Researcher: A methionine on one of the target's helices lies at the centre of this site, with both contacting helices of a 77-residue minibinder against it. The target is an RNA polymerase sigma factor 70 region 4 type 2 domain-containing protein from Weissella.

Target sequence: MALLRKLNEKATEAAVRDFFESEFKHIKAQARINHVDLKSPVISDMPGGPKNGNSVEEKLTNHMQAKVYMEQVRQAINAMPEPEKYFFKYRYIDDMEWIDISELMNMTPRTGQKYIGRALRYFADAFSDVHDFRVFYADDLEL

Starting binder: HMTREQRQTLFLRVAQMAIRQAQAAVAEARRGGATPAVRRRIASLQSMLYAIDRAMFNPSQEAARRTQRFERELRRQ

Modeller: That methionine is target M64, and binder I19, L49 and D53 gather around it. All the structures and binding effects here are computed, and none is measured.

Researcher: What does L12->V do, in the binder's first helix?

Modeller: Predicted affinity increases, and this mutant becomes the incumbent, the design that later mutations build on. Leucine rests against target V68 and E71, whereas valine meets E71 and Q72. Binder Q46 also loses touch with target E57. The shorter side chain may simply fit this stretch better.

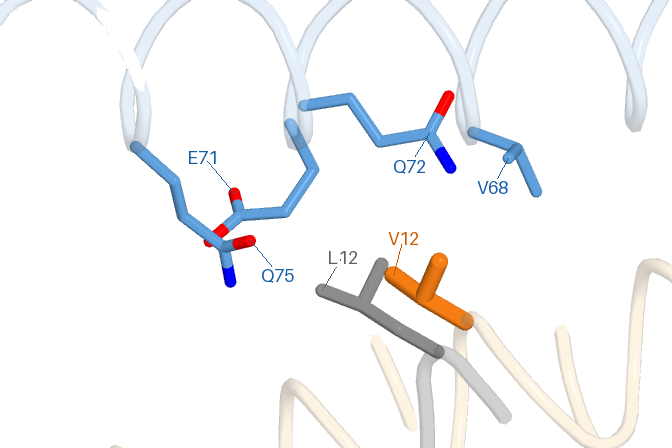
Binder L12->V, with the old side chain gray, the new one orange, and target V68, E71, Q72 and Q75 blue. In every panel, a dashed line is a polar contact in that particular model; a bond that most other predictions lack is treated as absent in the text.

Researcher: And I52->T, in the second helix?

Modeller: The predicted effect is strongly negative, so isoleucine stays. It has no consistent target contact in the incumbent, and the mutant cannot be placed reliably, so contacts don't explain this. A smaller, polar threonine might weaken the binder's own packing.

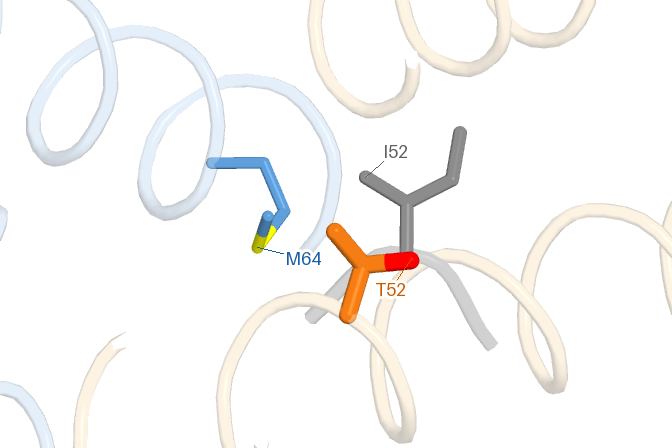
Binder I52->T beside target M64.

Researcher: What about M56->Y, one turn further along?

Modeller: Predicted affinity decreases sharply, and the incumbent stands. Methionine only grazes target K67 and V68, and with tyrosine there is no dependable model of the complex. There may be too little room for that large ring.

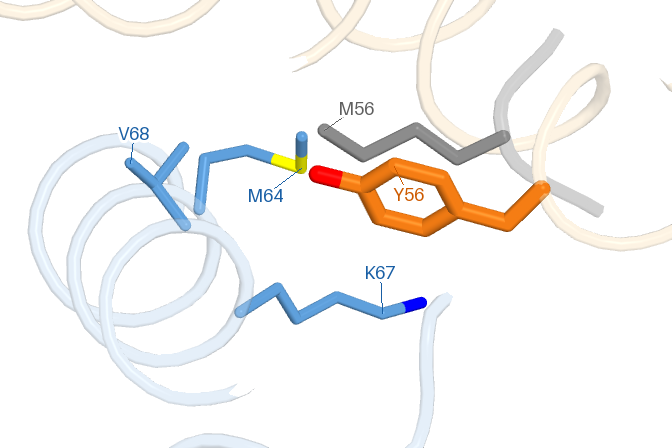
Binder M56->Y with target M64, K67 and V68.

Researcher: How does D53->Y fare on the same helix?

Modeller: It is predicted to diminish binding greatly and is dropped. Aspartate lies against target M64 and forms a salt bridge with K67, while the mutant's placement is uncertain. Removing the charge and adding bulk could both contribute.

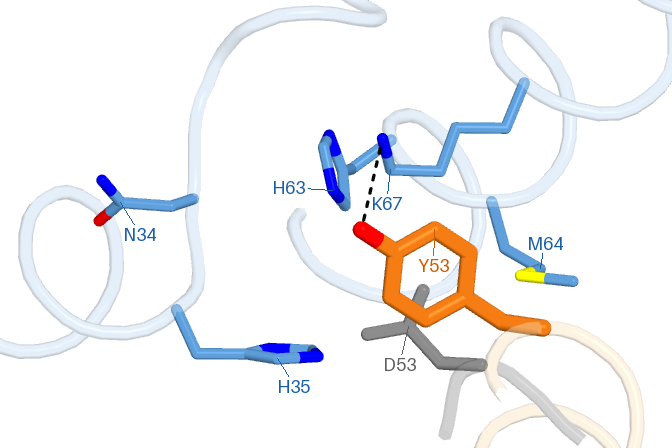
Binder D53->Y among target H35, H63, M64 and K67.

Researcher: What happens with Q46->K, earlier in that helix?

Modeller: This mutation is predicted to boost binding, and it joins V12 in the incumbent. Glutamine touches only target L60. Lysine keeps that contact, lies along target E57 and forms a salt bridge with it. Its hydrocarbon stem and positive tip probably suit a leucine and a glutamate sitting side by side.

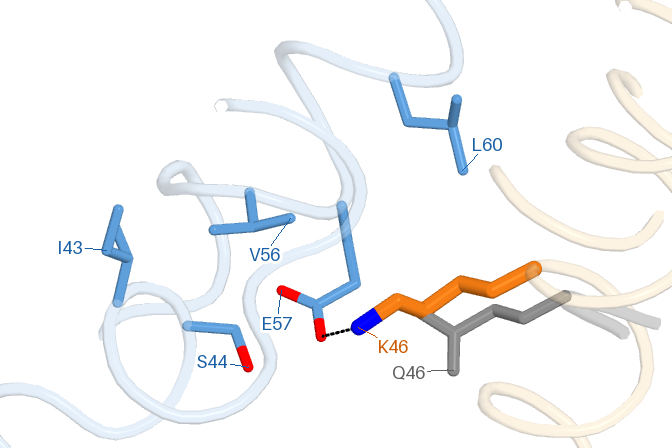
Binder Q46->K near target V56, E57 and L60.

Researcher: And Y50->Q, a turn away?

Modeller: Predicted affinity decreases, so tyrosine remains. Its ring contacts target L38, K39 and L60, while glutamine offers a hydrogen bond to the L38 backbone. Binder K46 also loses its salt bridge to target E57, and packing against target K67 shifts from binder M56 to D53. The hydrogen bond seems a poor exchange for broad contact.

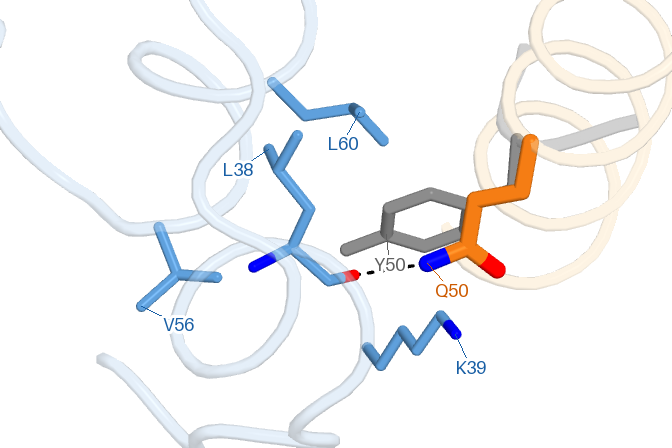
Binder Y50->Q with target L38, K39 and L60.

Researcher: Back on the first helix, what does Q23->Y do?

Modeller: It has a large negative predicted effect and is not kept. Glutamine just brushes target T61, whereas tyrosine sits against it and hydrogen-bonds to target N62. However, binder V26 and K46 lose their packing with target E57, as does binder L49 with target L60. The ring may gain local contacts by displacing the neighbouring interface.

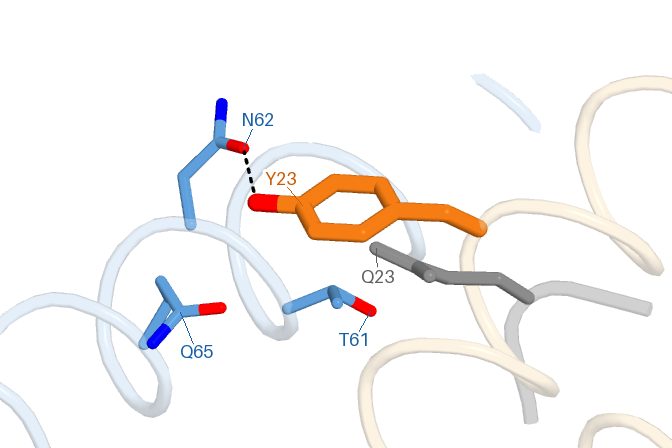
Binder Q23->Y beside target T61, N62 and Q65.

Researcher: What if V12->L restores the starting residue?

Modeller: That is predicted to diminish binding, so valine is retained. Leucine again touches target V68 and E71 instead of E71 and Q72. The preference for the smaller side chain therefore holds with binder K46 present.

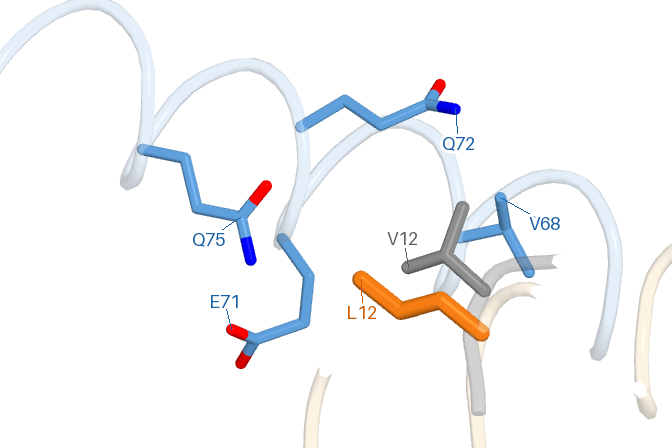
Binder V12->L facing target V68, E71 and Q72.

Researcher: How about F57->D, late in the second helix?

Modeller: The predicted effect is positive, and the incumbent now carries V12, K46 and D57. Phenylalanine makes no lasting target contact, but aspartate forms a salt bridge with target K67. Binder D53 gains a backbone hydrogen bond with that lysine too, although binder R30 loses its salt bridge to target E58. A second acid near K67 plausibly secures this end of the helix.

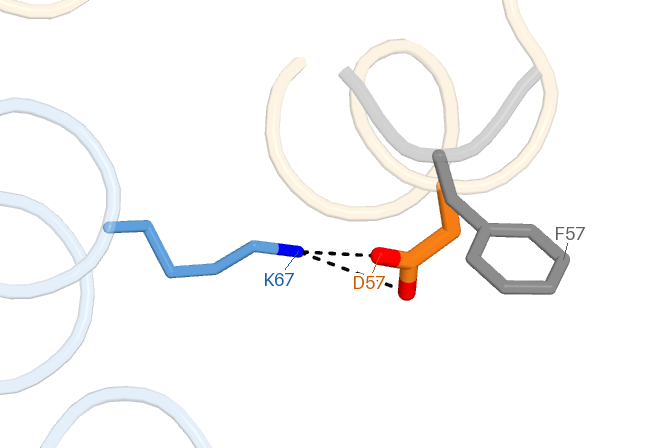
Binder F57->D next to target K67.

Researcher: What does I19->L do in the middle of the first helix?

Modeller: Predicted affinity decreases, and isoleucine stays. Both residues contact target M64 and Q65, and leucine adds T61, but binder V26 and I42 come away from target E57. The different branching may change how the helices sit on the target.

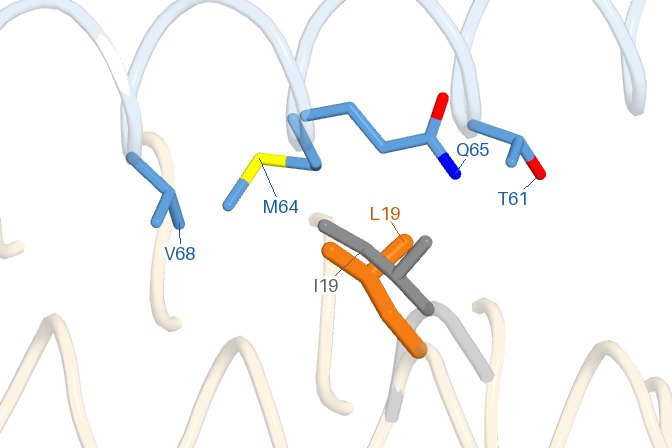
Binder I19->L with target T61, M64 and Q65.

Researcher: And Q23->K?

Modeller: Predicted affinity is essentially unchanged, so the incumbent keeps glutamine. Either side chain only skims target T61. This position appears to accommodate a flexible polar residue much more easily than tyrosine's ring.

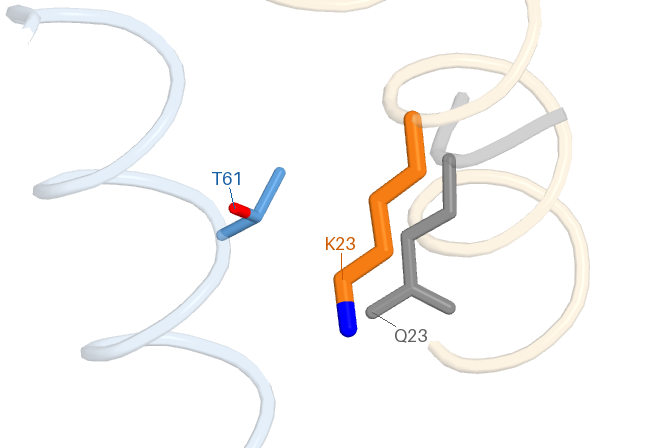
Binder Q23->K alongside target T61.

Researcher: What comes of I19->Q?

Modeller: It is predicted to diminish binding severely and is set aside. Glutamine retains the contacts with target M64 and Q65 and hydrogen-bonds to the T61 backbone. Binder Q23 settles against target T61, and binder R30 pairs with target E58 again. Yet binder K46 loses its packing and salt bridge with target E57, and binder I52 loses the contact it now has with target M64. Together with the leucine mutant, this suggests that both isoleucine's shape and its nonpolar character matter.

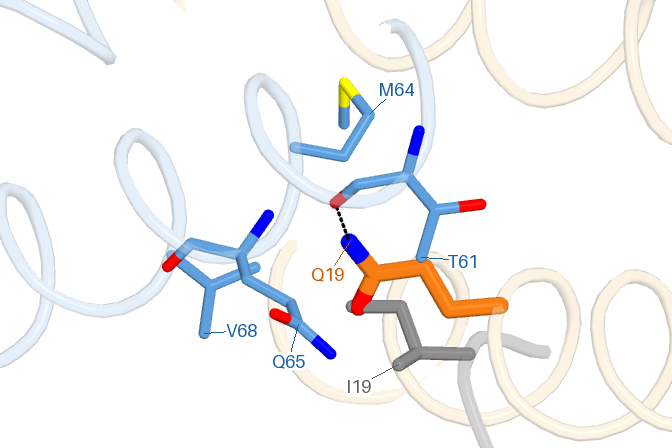
Binder I19->Q among target T61, M64, Q65 and V68.

Researcher: What about Y50->R?

Modeller: The predicted effect is neutral, and tyrosine is kept. In this incumbent the ring touches target H35, K39 and L60. Arginine holds on to K39 and L60, while binder D53 adds packing against target K67. Arginine's long side chain may cover surface that glutamine cannot.

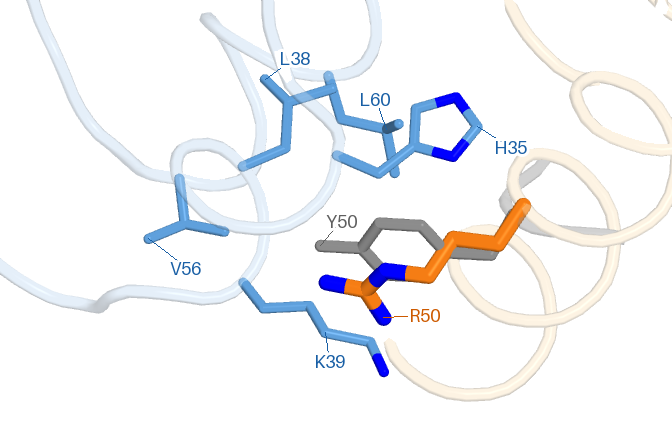
Binder Y50->R near target H35, K39 and L60.

Researcher: And R30->A, near the end of the first helix?

Modeller: Predicted affinity stays about level, leaving the incumbent as it is. Arginine now makes only glancing contact with target N54, and alanine has no regular partner, so there is apparently little to lose.

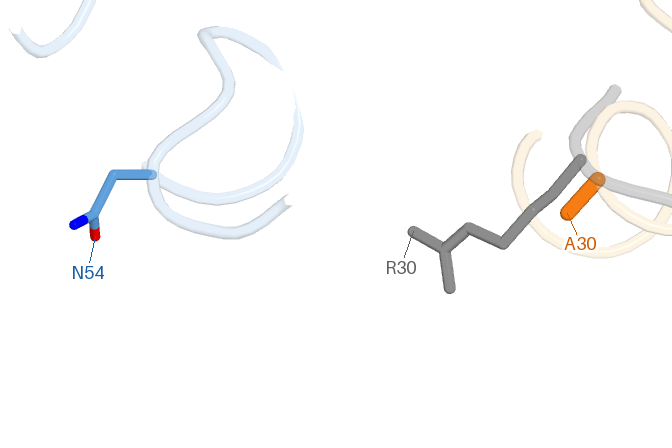
Binder R30->A with target N54.

Researcher: How does M56->H compare?

Modeller: It is predicted to leave binding much the same, so methionine remains. Methionine rests on target K67, whereas histidine touches and hydrogen-bonds to target E71. Binder F11 gains contacts with target M64, K67 and V68, but binder D53 loses its backbone hydrogen bond with K67. These changes may roughly cancel.

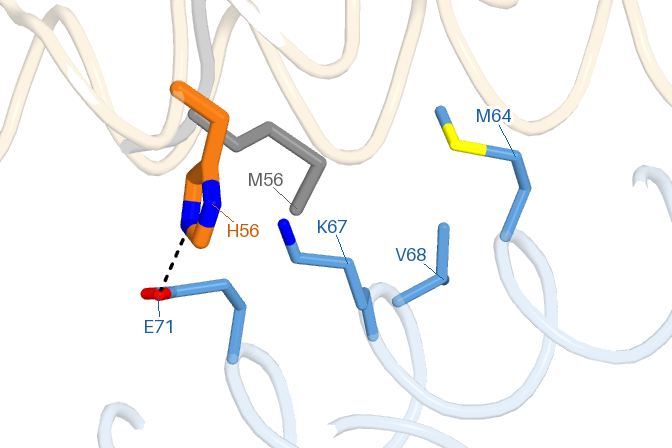
Binder M56->H beside target M64, K67, V68 and E71.

Researcher: And M56->R?

Modeller: Predicted affinity decreases steeply, and the mutation is not adopted. Methionine's contact with target K67 has no counterpart to inspect, because the mutant has no trustworthy bound arrangement. Since histidine is tolerated and tyrosine is not, size may be the limit, and arginine could also repel K67.

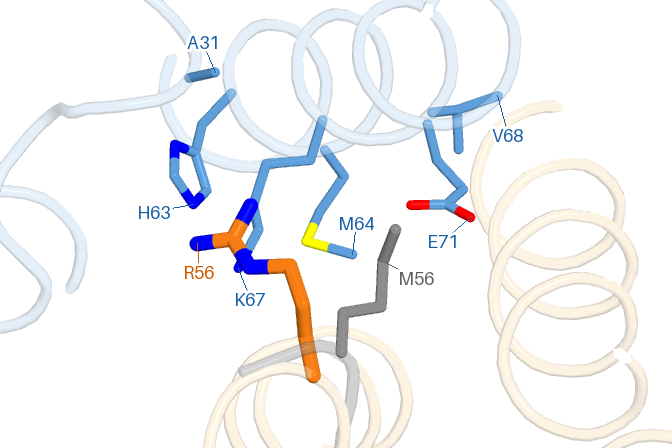
Binder M56->R laid onto the incumbent's pose, with target H63, M64, K67 and E71.

Researcher: Which design is best overall?

Modeller: The one carrying L12->V/Q46->K/F57->D. Its predicted affinity is far above that of the start, and its interface is modelled with confidence.

Final binder: HMTREQRQTLFVRVAQMAIRQAQAAVAEARRGGATPAVRRRIASLKSMLYAIDRAMDNPSQEAARRTQRFERELRRQ

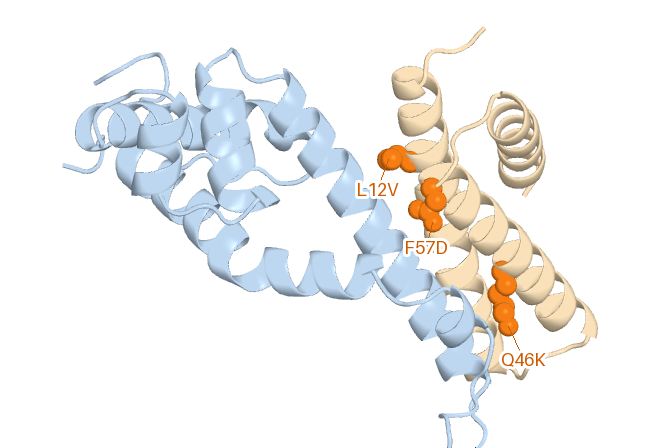
The whole final complex, with the target pale blue, the binder pale orange and the L12->V/Q46->K/F57->D side chains as orange spheres.

Researcher: So what does this target want from a binder?

Modeller: The predictions favor a nonpolar centre with matched charges on either side. Binder I19, L49 and I52 surround target M64, with isoleucine preferred over leucine or glutamine at 19. On one side, binder K46 spans target L60 and E57. On the other, binder D53 and D57 pair with target K67. Binder position 12 does better with compact valine than with leucine, and position 50 suits a side chain that reaches target K39 and L60, such as tyrosine or arginine.

On the binder, the predictions tolerate lysine at 23, alanine at 30 and histidine at 56. They argue against polar replacements at 19 or 52, glutamine at 50, tyrosine at 23, 53 or 56, and arginine at 56. They also caution against gaining a local contact at the expense of those around target E57.